# Mutating a minibinder against a small GTP-binding protein domain

The target is a small GTP-binding protein domain from Tubulinosematidae.

Target sequence: MGNIITQLRKPRKIVVLGLQNAGKSTIIQLLKHKYMSVKMLPINPTKGLLVSGLKVNKKNYVLWEMGGYEEIRPFYHCYCLGLSGMIFVIDGSDKNKNNNSIKLLSEVLQDSIIDKCVLLILIHKNIDEDDYTNLKEKVDELLKNRIYNIFHTDIEKEESIINAFDWMNSKIK

Starting minibinder: DDEDEEELKEAEKRAKKILKQFEKNGVDTSDPELKKMAMDILILSVLYHPDKIDELEKELKKLNKQ

All structures and outcomes here are computed predictions, and none comes from an experiment.

## 1. E7M + K36S

This mutant ranks higher than the starting design and becomes the template, the design on which further mutations are made. Binder E7 only grazed target N3, whereas methionine lies against I5, plausibly a good nonpolar match. Binder S36 gives up lysine's hydrogen bond to the target's N44 backbone and most of its contact with T46. The mutations' separate effects are unknown.

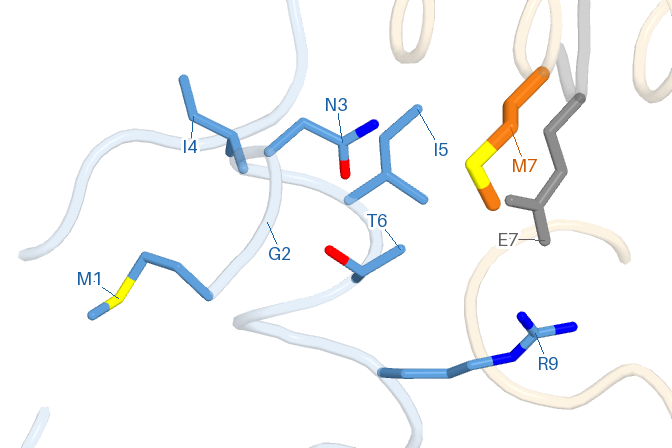
E7M near target N3, I5 and T6, with the old side chain gray, the new one orange and target residues blue. Here and below, any dashes link polar atoms that lie close in one sampled model; the description keeps to bonds found in a majority of the models.

## 2. H49W

The modelled interface improves, and W49 joins the template. Histidine in this binder loop rested against target G82; tryptophan keeps that contact and also reaches K13, V62 and W64. Since this is the only mutation, it earns the credit, probably because the larger ring covers more nonpolar surface.

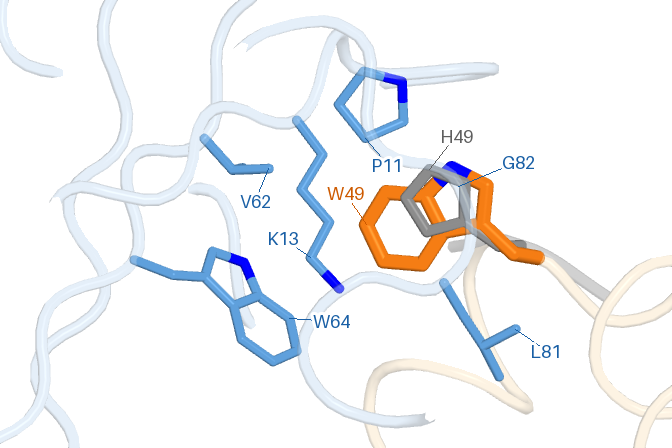
H49W with target K13, V62, W64 and G82.

## 3. I41P + Y48E

The mutant scores far below the template and is discarded. In the binder's second helix, I41 sat against target W64, C78 and Y79, while Y48 touched P11 and hydrogen-bonded to the M40 backbone. The mutant cannot be placed reliably, so its contacts are unknown. Proline may disrupt the helix, and glutamate may put a charge on nonpolar surface.

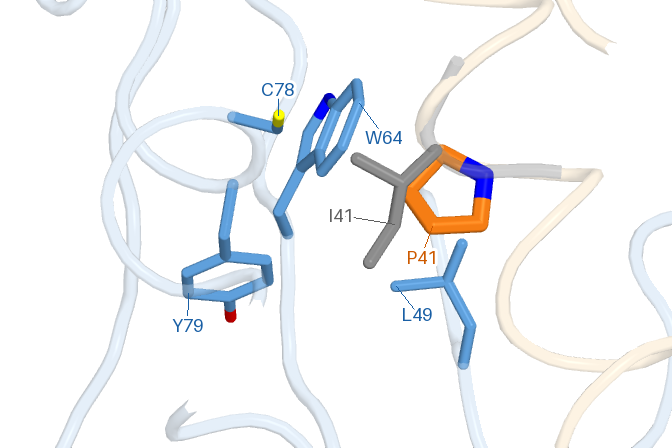
I41P, laid onto the earlier design's pose, with target W64, C78 and Y79.

## 4. D1P + L8F + S45Y

This combination ranks much lower, so the template stays. Binder P1 loses a faint contact with the target's N-terminus, and F8 adds target L41 to leucine's partner, I43. Where binder S45 only skimmed the surface, tyrosine presses against target W64, C78 and L81 and hydrogen-bonds to K13 and nearby backbone. These gains do not explain the drop, though the bulk may displace neighbours: binder I41 loses target C78.

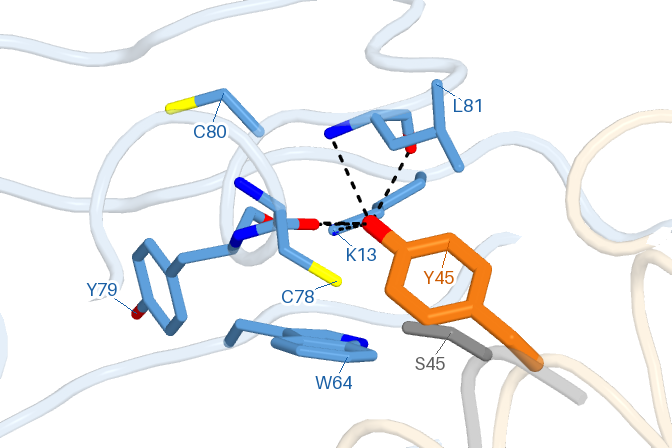
S45Y with target K13, W64, C78, Y79 and L81.

## 5. F22W + L42Y

The modelled interface deteriorates sharply, and neither mutation is kept. Binder F22, in the first helix, touched target F75 and C78, but tryptophan retains only F75. Binder L42 also met C78, while tyrosine finds no lasting partner. The larger rings may fit poorly in the space around C78.

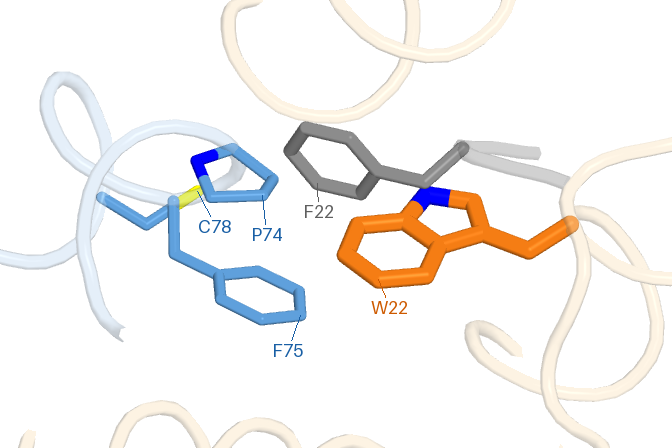
F22W with target P74, F75 and C78.

## 6. E3D + M7Y + L8T

This mutant ranks level with the template, which is retained. Along the binder's first helix, D3 meets target N3 more closely, Y7 keeps I5 and adds T6, and T8 loosens leucine's hold on I43. Gains and losses may cancel, or this region may simply be tolerant.

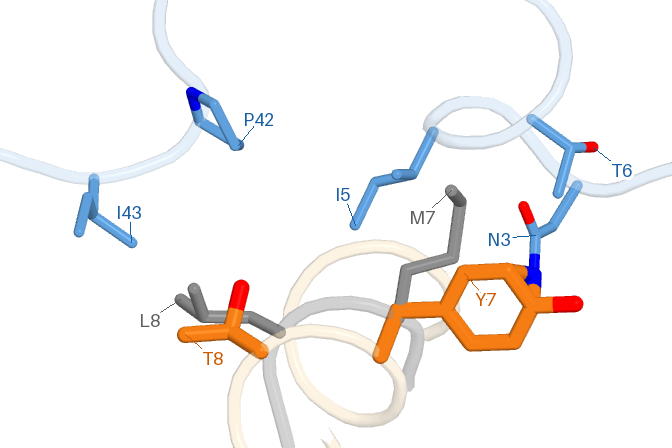
M7Y and L8T with target I5, T6 and I43.

## 7. E33R + I43T

The pair scores above the template, and both mutations carry forward. Binder E33, in the second helix, merely brushed target K47; arginine forms a salt bridge with target E71. Binder position 43 has only slight contact with target I43 before and after. The new charge pairing is the likelier cause, although it is not tested alone.

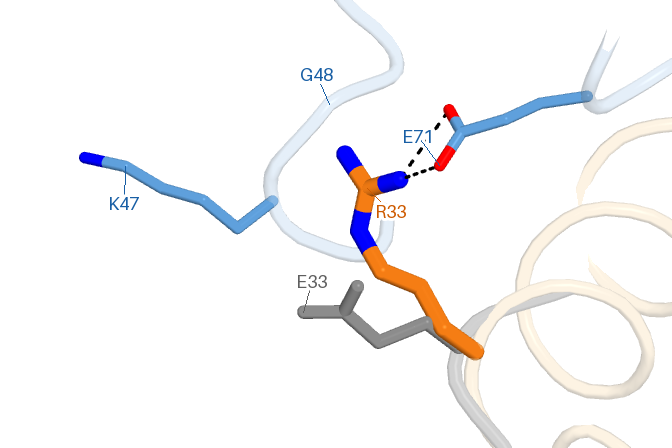
E33R with target K47, G48 and E71.

## 8. E12K + L19V + Y48M

Ranking higher, this mutant becomes the template. Binder K12 gains a glancing contact with target I43, and V19 loses leucine's contact with F75. Binder M48 keeps tyrosine's partners, target L8 and P11, exchanges M40 for V62, and makes a backbone-to-backbone hydrogen bond with K10. Next door, binder W49 gains a hydrogen bond to the target's P11 backbone. Flexible methionine may let this stretch settle closer, though the other mutations could contribute.

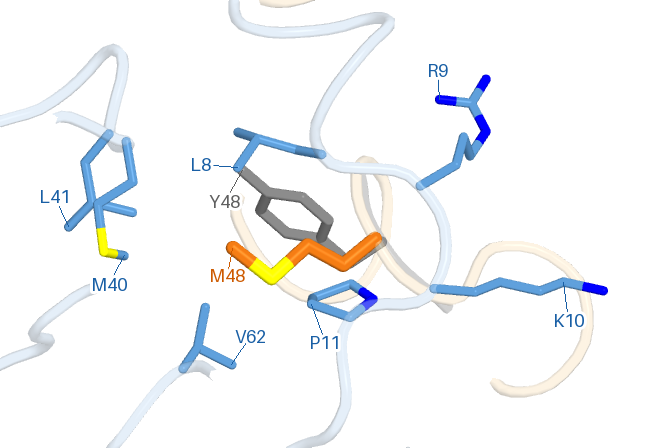
Y48M with target L8, K10, P11, M40 and V62.

## 9. R33K + A38L + S45G

The mutant scores below the template and is set aside. Binder R33 paired with target E71 and hydrogen-bonded to the K47 backbone; lysine keeps neither bond despite its matching charge. Binder L38 adds target C78 to alanine's F75 contact, but binder F22 and T29 lose F75, which suggests crowding. Binder G45 drops serine's faint contacts and may also weaken the helix.

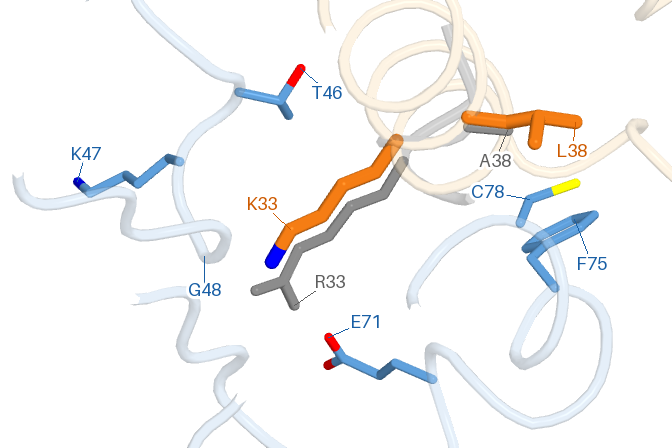
R33K and A38L with target K47, E71, F75 and C78.

## 10. L34Q + M37T

Here the modelled interface deteriorates, leaving the template in place. Binder L34 covered target I72, P74 and F75. Glutamine keeps P74, touches E71 and hydrogen-bonds to the E70 backbone, but leaves I72 and F75. Binder T37 trades methionine's partners, target T46 and I72, for M66. The polar bond apparently cannot repay the lost nonpolar contact.

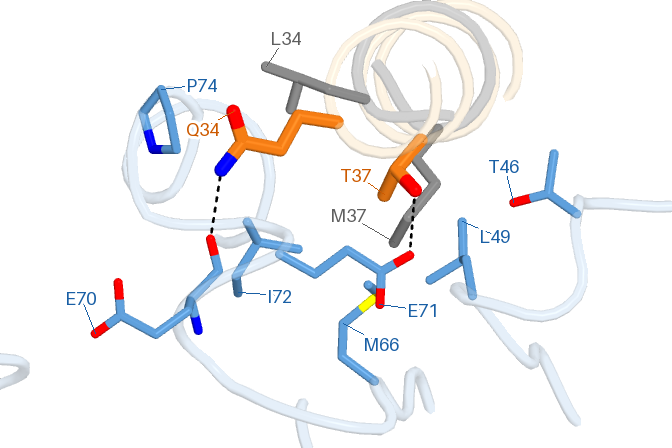
M37T and L34Q with target T46, M66, E70, I72 and P74.

## 11. L34K + S36K

The double lysine mutant ranks lower and is not kept. Binder K34 abandons target I72, P74 and F75 for a marginal contact with E71. Binder K36 still touches target T46 but lacks the hydrogen bond that serine makes with it in the template. Either loss could matter, and position 34 again seems to prefer a nonpolar side chain.

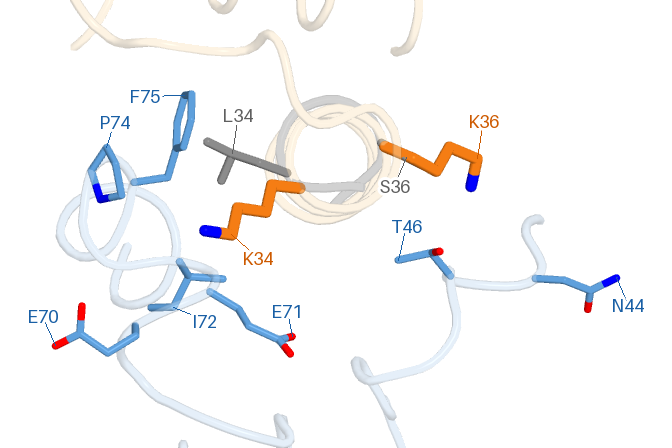
L34K and S36K with target T46, E71, I72, P74 and F75.

## 12. L44V + W49A

This pair scores below the template, which stands. Binder V44 holds target L41 and W64 but no longer reaches I43. Binder A49 loses everything tryptophan touched: target K10, P11, K13, V62, W64 and G82. Given the benefit of H49W alone, removing the ring is probably the main cost.

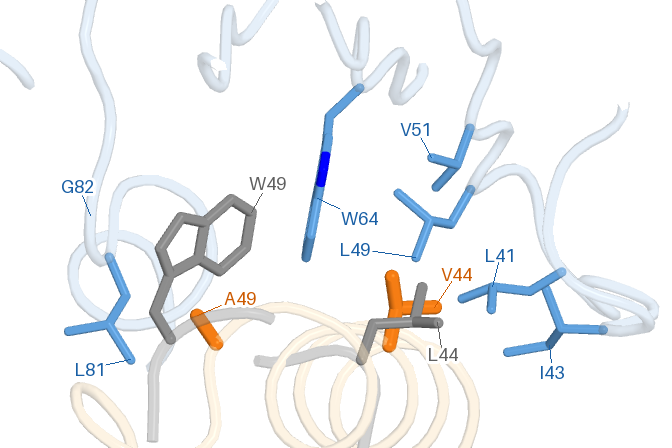
L44V and W49A with target L41, I43, W64 and G82.

## 13. E3M

The ranking is essentially unchanged, and the template keeps E3. Glutamate and methionine alike only brush target N3, so charge at this binder position appears to matter little.

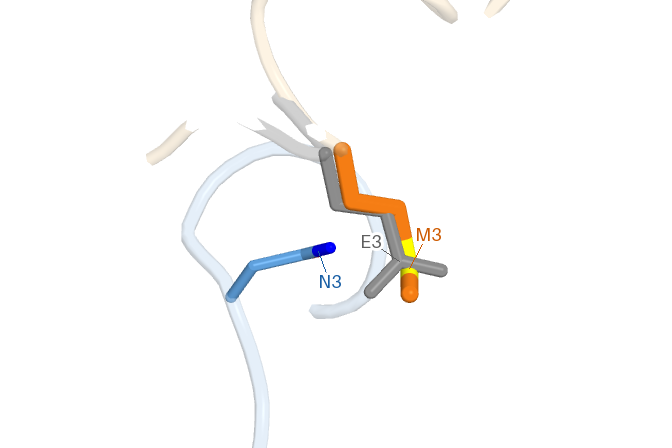
E3M beside target N3.

## 14. D40S + L47A

With these mutations the modelled interface deteriorates, and both are dropped. Binder D40 lay against target I43 and P45 and hydrogen-bonded to the side chain and backbone of T46. Serine, perhaps too short, keeps only light contacts with that loop and L49. Binder A47 also loosens leucine's contact with target I5, so the cost may be shared.

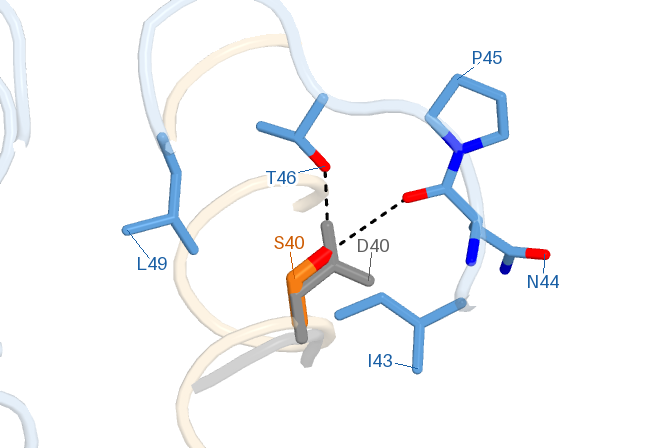
D40S with target I43, N44, P45 and T46.

## 15. E3F + P50A

The mutant ranks far lower and is rejected. Binder F3 touches target N3 more closely than glutamate did, while A50 loses proline's slight contact with R9. These small changes do not explain the fall. Since position 3 tolerated other substitutions, P50 may matter for shaping the start of the binder's third helix, just after W49.

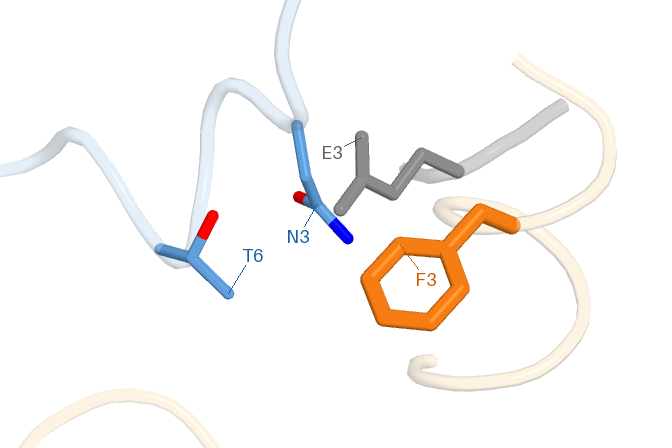
E3F with target N3 and T6.

## 16. M7P + L34S

This mutant scores well below the template and is not adopted. Binder P7 loses target I5 and probably distorts the first helix. Binder S34 hydrogen-bonds to the target's E71 backbone but gives up I72, P74 and F75. Every polar replacement for L34 has accompanied a decline, though always alongside another mutation.

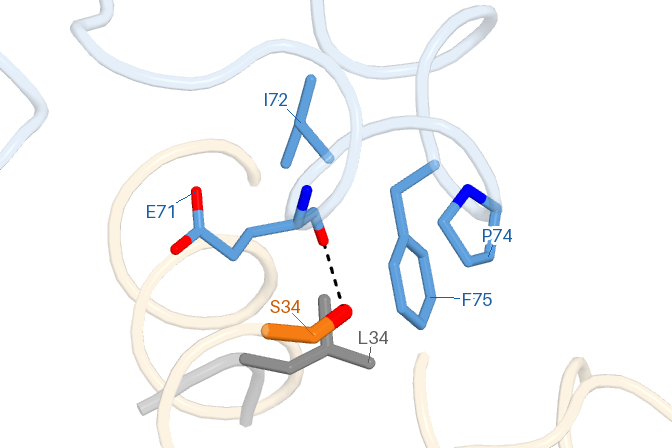
L34S with target E71, I72, P74 and F75.

## 17. D4N + I41T

The mutant ranks lower, and the template holds. Binder N4 keeps target I5 and swaps aspartate's hydrogen bond to the I4 backbone for one to N3. Binder T41 retains target W64 but loses I72, C78 and Y79. The smaller, more polar threonine probably leaves this hydrophobic patch underfilled.

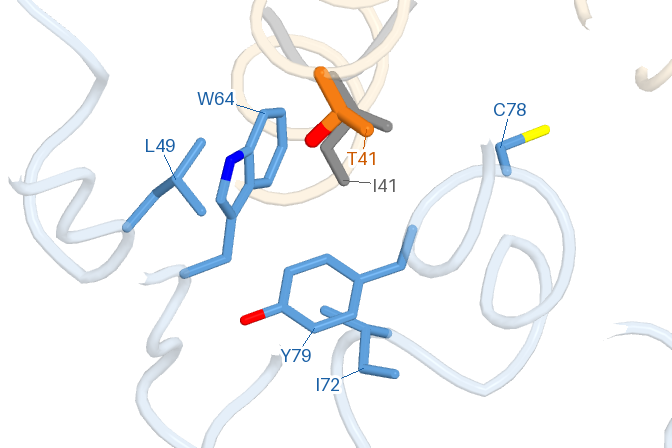
I41T with target W64, I72, C78 and Y79.

## What the predictions favor

The best design is mutant 8, carrying E7M + E12K + L19V + E33R + K36S + I43T + Y48M + H49W. It ranks far higher than the starting design, and its interface is predicted with confidence.

Final sequence: DDEDEEMLKEAKKRAKKIVKQFEKNGVDTSDPRLKSMAMDILTLSVLMWPDKIDELEKELKKLNKQ

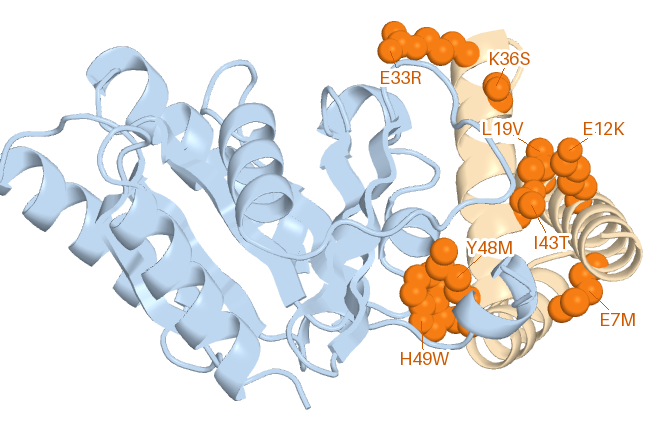
The final complex, with the target pale blue, the binder pale orange and side chains that differ from the start as orange spheres.

The predictions favor close-fitting nonpolar side chains over the target's W64, I72, F75, C78 and Y79, supplied by binder F22, L34, M37, I41, L42 and L44, with a small A38 among them. Near target P11 and V62, they favor a large aromatic ring at binder position 49, the only gain shown by a lone mutation, beside methionine at 48. Binder M7 and L47 cover target I5.

The favored polar contacts are specific: binder R33 pairs with target E71, and binder S36 and D40 hydrogen-bond to target T46.

The models argue against polar residues at binder positions 34 and 41, proline within the helices, extra bulk at 22, 38, 42 and 45, and replacing P50. These cautions rest on combined mutations, so each points to a likely cause without proving it.